Tuning a minibinder against a PadR family regulator

The starting design was a largely helical minibinder of 73 residues that could not be placed on its target with any confidence. That target was a DNA-binding PadR family transcriptional regulator from Streptosporangiales, or possibly one domain of it. All structures and binding effects described here were predicted by computer, and none was measured experimentally.

Target sequence: MTDQMLSVLSVLLVCAGSEKGRYGQAIAAATALRTGTVYPILIRFERAGWVTSRWEERDDPSESRDSGALRKYYKLTPEGRERARDALTRREEELAKAVSSLRLVLPPGSVLGQ

Starting design: QSEAAAKRAIRKFLKKDEKYSGRPTATEEDVDAFAEIAMEMAERGQSREDTYFDLFGDDSDFSLEEYLKAIDQ

The predicted pose of the binder on its target:
Amino acid sequence: MTDQMLSVLSVLLVCAGSEKGRYGQAIAAATALRTGTVYPILIRFERAGWVTSRWEERDDPSESRDSGALRKYYKLTPEGRERARDALTRREEELAKAVSSLRLVLPPGSVLGQ
Amino acid sequence: QSEAAAKRAIRKFLKKDEKYSGRPTATEEDVDAFAEIAMEMAERGQSREDTYFDLFGDDSDFSLEEYLKAIDQ
Repeated sequence: MTDQMLSVLSVLLVCAGSEKGRYGQAIAAATALRTGTVYPILIRFERAGWVTSRWEERDDPSESRDSGALRKYYKLTPEGRERARDALTRREEELAKAVSSLRLVLPPGSVLGQ
Repeated sequence: QSEAAAKRAIRKFLKKDEKYSGRPTATEEDVDAFAEIAMEMAERGQSREDTYFDLFGDDSDFSLEEYLKAIDQ
């Protein structure tokens, strides 16, 4: 799993408690990725069954833009939530190993020695 | 035909983006799904310019002019 794919999963996992989900440009802004990078990732996740999508409904003006443009919102499926949590846990374990290795070589009295 | 135009533009974009981002080569299934999104935006009355900005953003190396040229071919 690439760092870009993990970033997209992380944003979607943070928003997992929202019934609304997130649209493509909002995900791009939150990940600091271009929408051209984000959409292919979302498509692959949807094809894998990790993400589902819905269009803005006409009867929900709070989700509509003033220009009349409608947005497609994405959210994690139950399987997608499990996959996102597993991926983040693995990354956190990798970082913990790297940090522990650094602490072994740090001078006495470092911040980590507290 | 409209679908063919959308796919033409999306293939051009993904080819350029692959070079700049280093991500895996897009499949035809990726192109089809991406085109479906563009077609649905148009079906819902979204302009070609708004569709471009929603799909590609203004920080893309794939300009609005390149997009419009590709869909008009």

Each variant was made from the working design, meaning the best sequence up to that point, and compared with it. Mutations always refer to the binder.

The first variant combined P24K in a loop, F34Y in helix 2 and D54N in helix 3. Predicted binding was essentially unchanged. Neither sequence had a reliable position on the target, so there were no contacts to compare, and the starting sequence remained the working design.

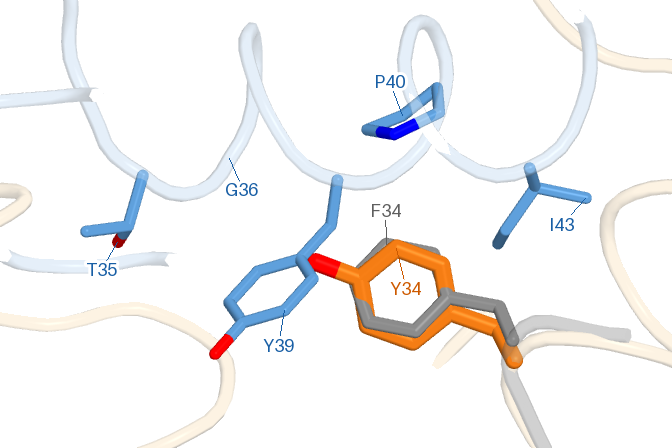
F34Y is shown with the old side chain in gray, the new one in orange, and target residues including Gly36, Tyr39 and Pro40 in blue. Each close-up shows one of several predicted models, with close polar atoms joined by dashes; the text follows the consensus of the predictions, so the two can differ.

S21T in helix 1, R23E in the following loop and D54I in helix 3 together ranked better. The binder now took up a defined position. Its Ile54 packed against target Ala69 and made backbone hydrogen bonds to target Gln25 and Tyr39. Binder Thr21 only grazed target Gln4 and Thr37, as did binder Glu23 with target Thr2 and Gln4. A hydrophobic side chain is easier to bury than a carboxylate, which offers one plausible explanation, but the mutations were not tested separately. All three were carried forward.

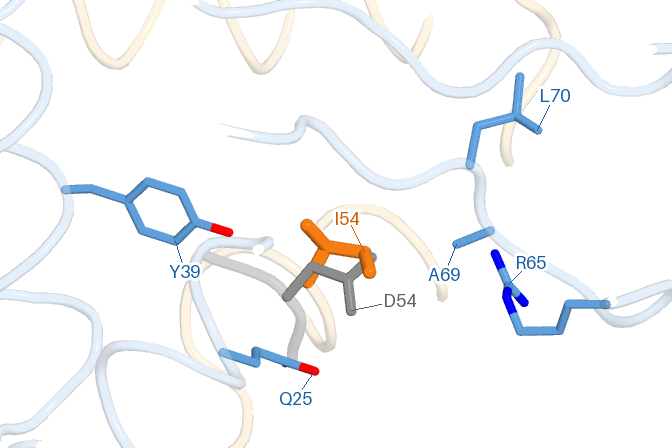
D54I is shown with target Gln25, Tyr39, Arg65, Ala69 and Leu70.

E40R, in helix 2, gave a large predicted loss. Binder Glu40 had packed against target Trp55, hydrogen-bonded to it and formed a salt bridge with target Lys72. With arginine, the binder could no longer be placed reliably. Reversing the charge probably turned an attraction to the lysine into a repulsion.

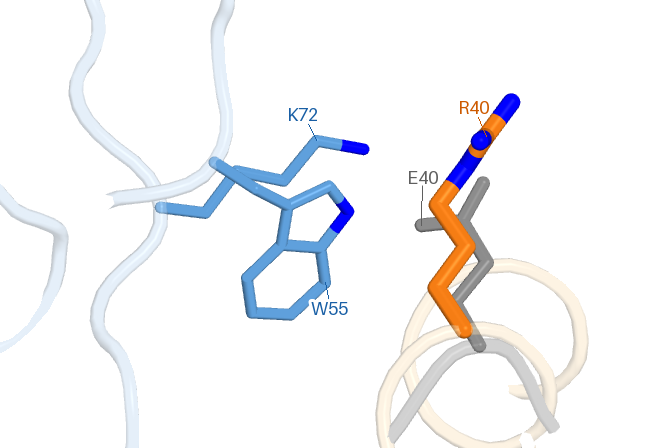
E40R is laid onto the earlier design's pose, beside target Trp55 and Lys72.

E40K, at the same position, ranked worse, though the drop was less severe. The docking again became uncertain. Like arginine, lysine is positive and cannot replace glutamate as a hydrogen-bond acceptor, so both results suggested that target Trp55 and Lys72 favored an acidic partner. The binder kept Glu40.

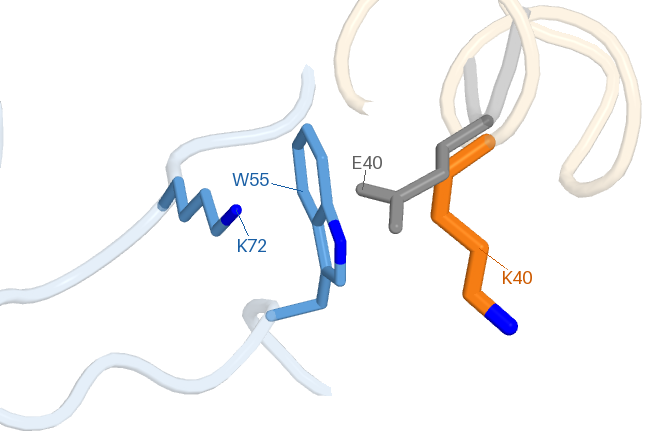
E40K is shown beside target Trp55 and Lys72.

With D58F, in the loop after helix 3, predicted binding improved. Binder Asp58 had hydrogen-bonded to the backbone and side chain of target Thr35, whereas Phe58 packed against target Gln25 and Thr35. Both of these polar residues also present carbon surfaces, and covering them may have been worth more than hydrogen bonds that compete with water. Elsewhere, binder Asp17 gained packing against target Arg34, while binder Glu29 lost a salt bridge to target Arg47. D58F joined the working design.

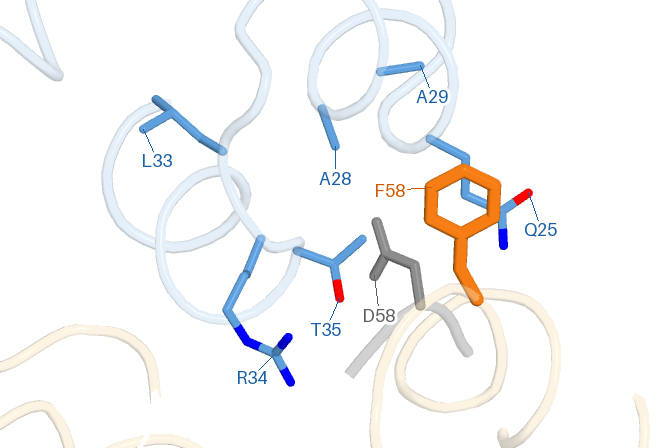
D58F is shown with target Gln25, Ala28, Ala29, Leu33, Arg34 and Thr35.

L55V, in helix 3, ranked far worse and was set aside. Binder Leu55 had rested against target Tyr39 and made a backbone hydrogen bond to target Thr35, but the variant had no dependable binding mode. Valine is shorter, branches next to the backbone and is less favorable in helices, so it may have disturbed both the packing and the local fold.

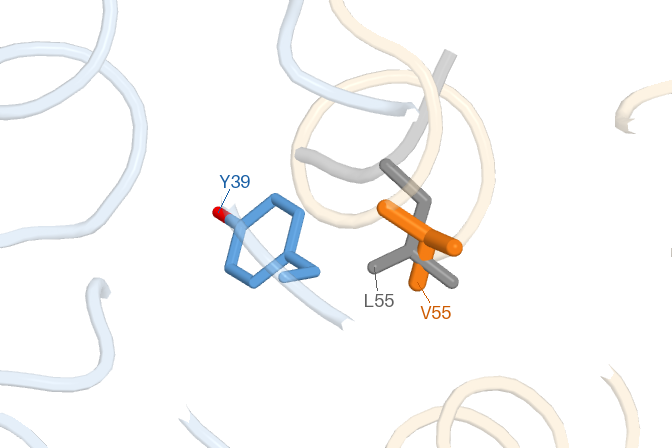
L55V is shown beside target Tyr39.

The next variant combined F13K in helix 1, E40K in helix 2 and F58Y in the loop after helix 3, and the predicted effect was negative. Binder Phe13 had packed against target Gly36, whereas Lys13 brought a positive charge close to target Arg34. Binder Lys40 still touched target Trp55 but lacked the salt bridge to target Lys72. The ring at binder position 58 shifted from target Gln25 and Thr35 to Ala28 and Ala29.

Elsewhere, target Arg47 exchanged its salt bridge with binder Glu36 for one with Glu29. Binder Arg44 lost its packing against target Trp55, and binder Ile54 lost its backbone hydrogen bond to target Tyr39. Placing lysines near positive target residues was a likely liability, and E40K had already ranked worse alone, but the individual effects of F13K and F58Y remained unknown. None of the three was kept.

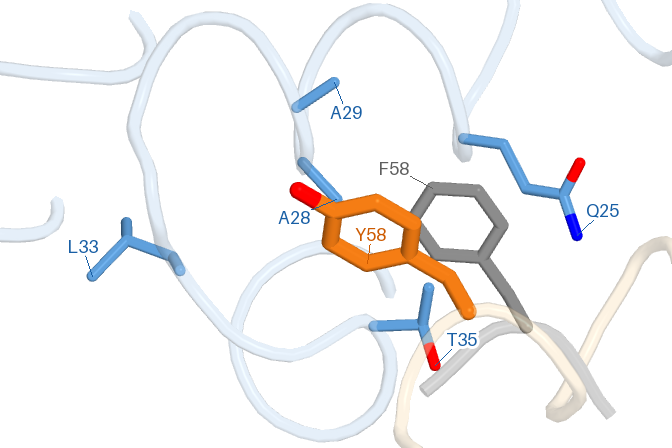
F58Y is shown with target Gln25, Ala28, Ala29, Leu33 and Thr35.

D59S, in the loop after helix 3, sharply reduced predicted binding. Binder Asp59 had lain against target Arg34 and hydrogen-bonded to both the backbone and side chain of target Thr35. Serine left the complex poorly defined, perhaps because a short, neutral hydroxyl side chain could not reproduce the bonds of a carboxylate. The aspartate stayed.

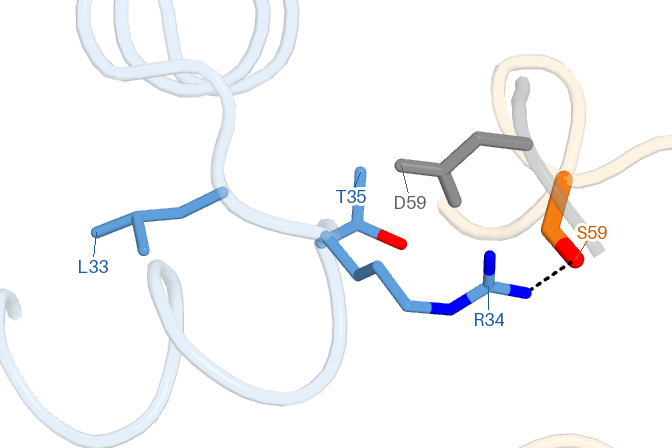
D59S is shown with target Leu33, Arg34 and Thr35.

L55Q, in helix 3, produced a large predicted loss. The leucine's contacts with target Tyr39 and Thr35 gave way to an uncertain placement. Glutamine suits helices and has more reach than valine, but its tip is polar. Together, the two variants suggested that both the shape and the hydrophobicity of leucine mattered, and it was retained.

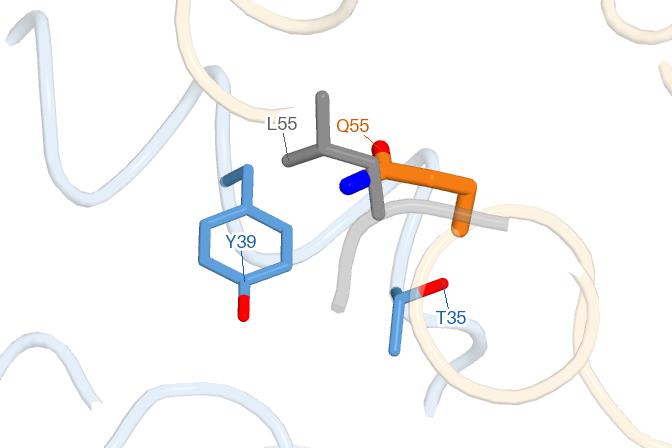
L55Q is shown with target Thr35 and Tyr39.

For E29M, in helix 2, the predicted effect was strongly negative. Binder Glu29 had made only glancing contact with target Arg44, yet the methionine variant had no reliable position. So slight a contact did not explain the result, although removing a negative charge near the target's arginines may have contributed. The working design did not change.

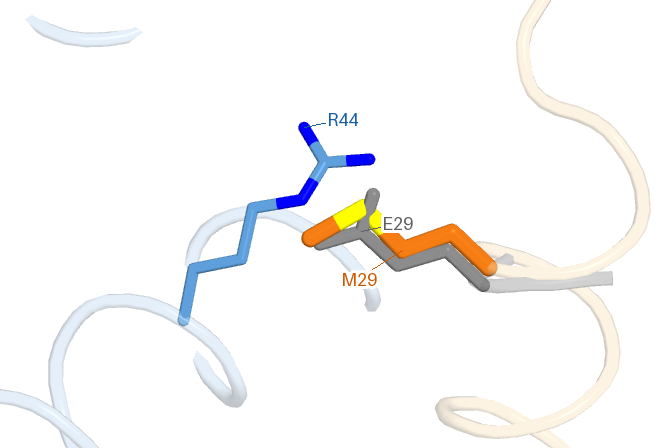
E29M is shown beside target Arg44.

D17Y, in helix 1, ranked far worse and was dropped. Binder Asp17 had packed against target Arg34 and formed a salt bridge with it, while no convincing arrangement emerged with tyrosine. An aromatic ring can stack on arginine, but here it apparently could not make up for the loss of a compact, charged partner.

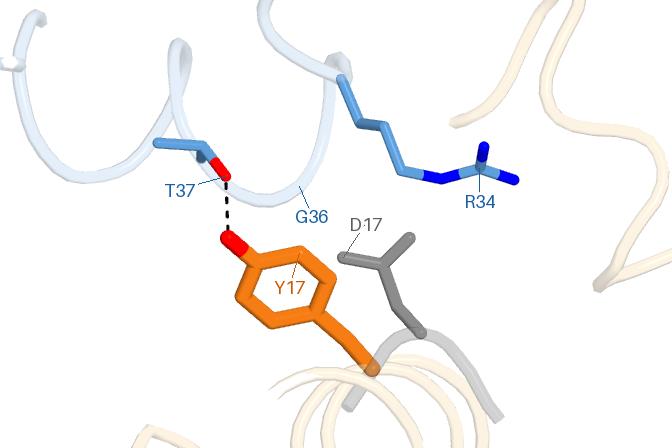
D17Y is shown with target Arg34, Gly36 and Thr37.

E36M, in helix 2, greatly reduced predicted binding. Binder Glu36 had formed a salt bridge with target Arg47, and the variant could not be docked with confidence. Methionine is roughly as long as glutamate but neutral, which pointed to charge as the important property. The glutamate was kept.

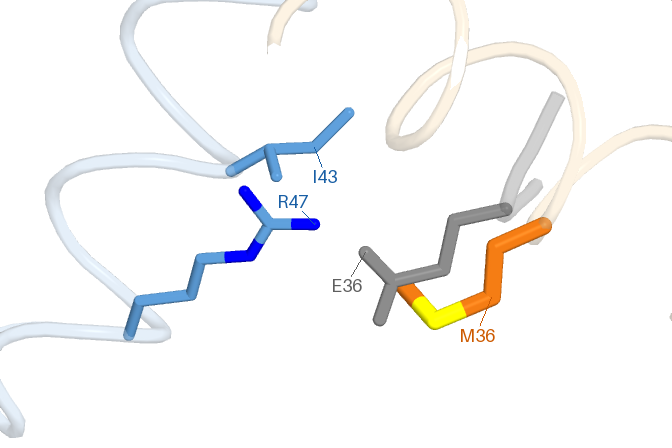
E36M is shown with target Ile43 and Arg47.

A33D, one turn earlier in helix 2, brought a large predicted loss and was discarded. Binder Ala33 had fitted against target Pro40 and Ile43, whereas aspartate left the interface unresolved. A larger, charged group was probably difficult to bury on this nonpolar patch, even with target Arg47 nearby. The value of an acidic residue thus seemed to depend on exactly what it faced.

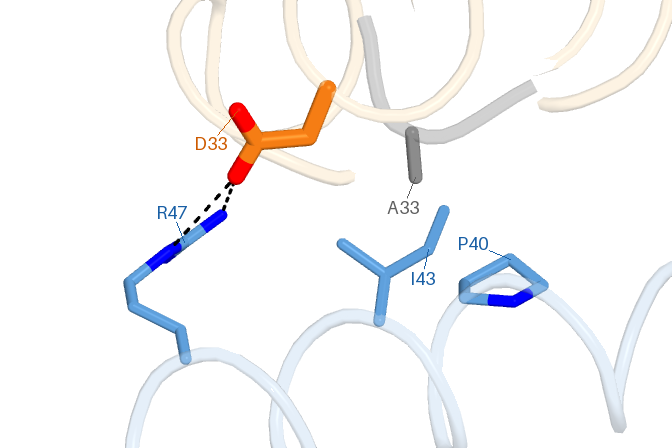
A33D is shown with target Pro40, Ile43 and Arg47.

L55Y, in helix 3, ranked far worse. Where leucine had packed against target Tyr39, the variant offered no trustworthy contacts to inspect. The broad, rigid ring may have been too bulky for the site. Binder Leu55 stayed, having now outranked a smaller, a polar and an aromatic replacement.

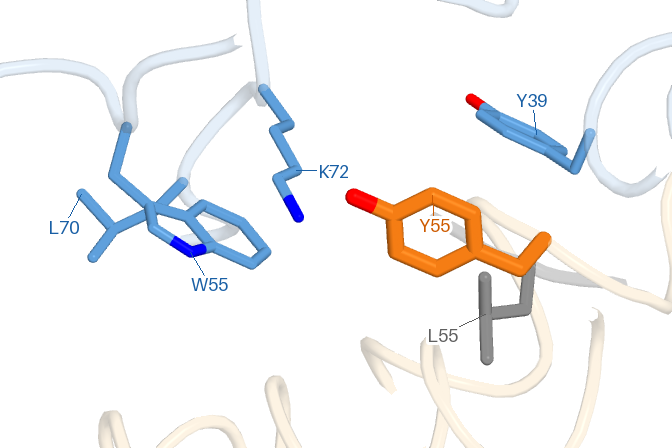
L55Y is shown with target Tyr39, Trp55, Leu70 and Lys72.

D17Q in helix 1, L55V in helix 3 and D59E in the following loop together had a strongly negative predicted effect. The original residues had engaged target Arg34, Thr35 and Tyr39, and the variant lacked a settled position. Glutamine removed a salt-bridging charge, while glutamate lengthened a hydrogen-bonding side chain. Since L55V alone had already caused a large predicted loss, the result said little about the other two mutations. All three were left behind.

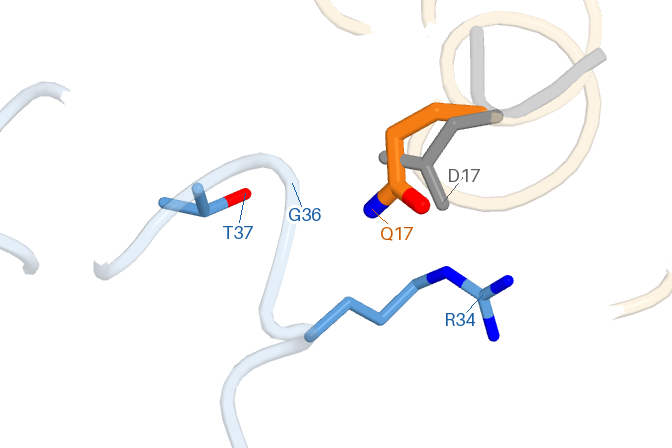
D17Q is laid onto the earlier design's pose, with target Arg34, Gly36 and Thr37.

With I54Y, in helix 3, predicted binding was much reduced. Binder Ile54 had touched target Ala69 while its backbone bonded to target Gln25 and Tyr39, but tyrosine made the placement doubtful. Backbone hydrogen bonds require a close approach, which a larger side chain may have obstructed. Isoleucine was retained.

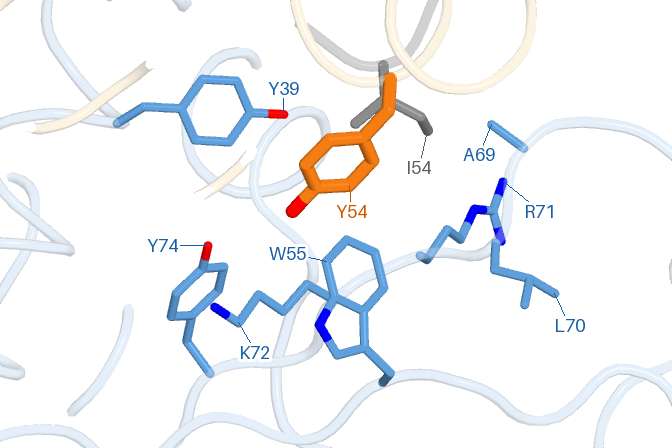
I54Y is shown among target residues including Tyr39, Ala69, Leu70 and Arg71.

D30N, in helix 2, gave a large predicted gain. Both the old aspartate and the new asparagine packed against target Pro40, and elsewhere binder Leu55 lost its backbone hydrogen bond to target Thr35, so the contacts did not account for the improvement. One possibility is that a neutral amide of nearly the same shape was easier to withdraw from water against the proline ring. D30N entered the working design.

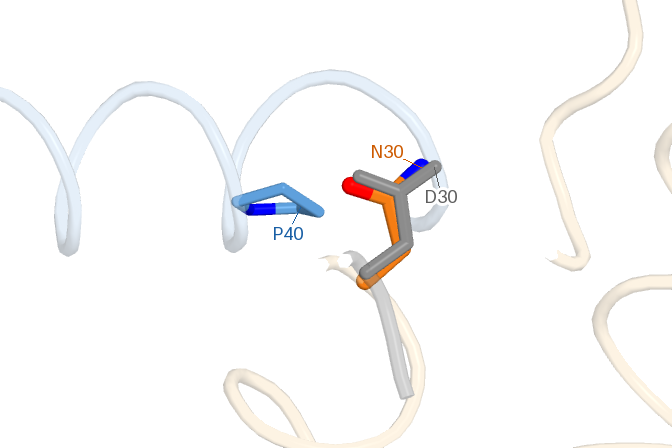
D30N is shown beside target Pro40.

Y20L in helix 1, E23D in the following loop and E40L in helix 2 together ranked far worse. Binder Tyr20 had packed against target Arg34, binder Glu23 had brushed target Gln4, and binder Glu40 had engaged target Trp55 and Lys72. The variant had no well-defined binding mode. Removing the carboxylate at position 40 was a plausible cause, in line with the earlier substitutions there, but the other mutations could also have contributed. None was adopted.

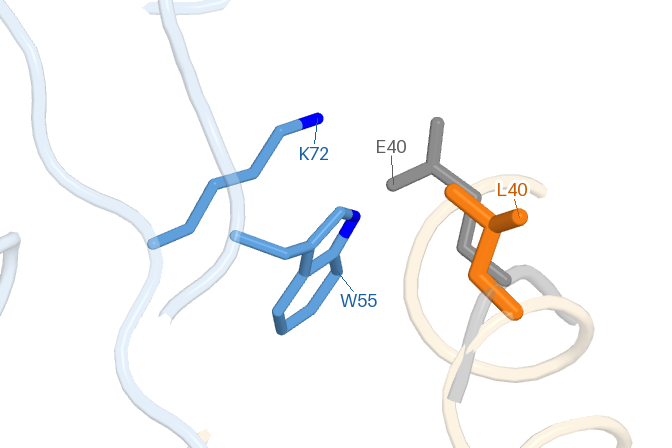
E40L is shown beside target Trp55 and Lys72.

The best design overall carried S21T, R23E, D30N, D54I and D58F. It ranked far better than the start, and its interface was predicted with confidence.

Final design: QSEAAAKRAIRKFLKKDEKYTGEPTATEENVDAFAEIAMEMAERGQSREDTYFILFGFDSDFSLEEYLKAIDQ

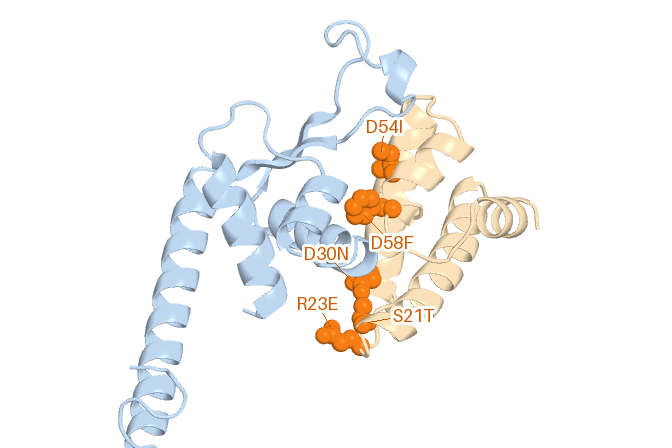
The whole final complex is shown with the target in pale blue, the binder in pale orange and the side chains that differ from the start as orange spheres.

The predictions favored a binder with an uncharged center facing the target helix that carries Gly36, Tyr39, Pro40 and Ile43. Binder Phe13, Asn30, Ala33, Phe34, Ile37 and Leu55 covered this surface. Among the residues tried, a neutral amide was preferred at position 30, a small nonpolar side chain at 33 and leucine at 55. Nearby, binder Ile54 packed against target Ala69 and Arg71 while making its backbone hydrogen bonds, and the ring of binder Phe58 covered target Gln25 and Thr35. The roles of Phe13, Phe34 and Ile37 rested mainly on modelled contacts, since none was varied alone.

Around this center, the predictions favored acidic side chains with specific partners. Binder Asp17, Glu29, Glu36 and Glu40 formed salt bridges with target Arg34, Arg44, Arg47 and Lys72, respectively, and binder Asp59 hydrogen-bonded to target Thr35. The computed rankings argued against neutralizing these acids, placing a positive charge at binder position 40, using aspartate at 30, 33 or 58, shortening Leu55 or making it polar, and enlarging position 54 or 55 to tyrosine.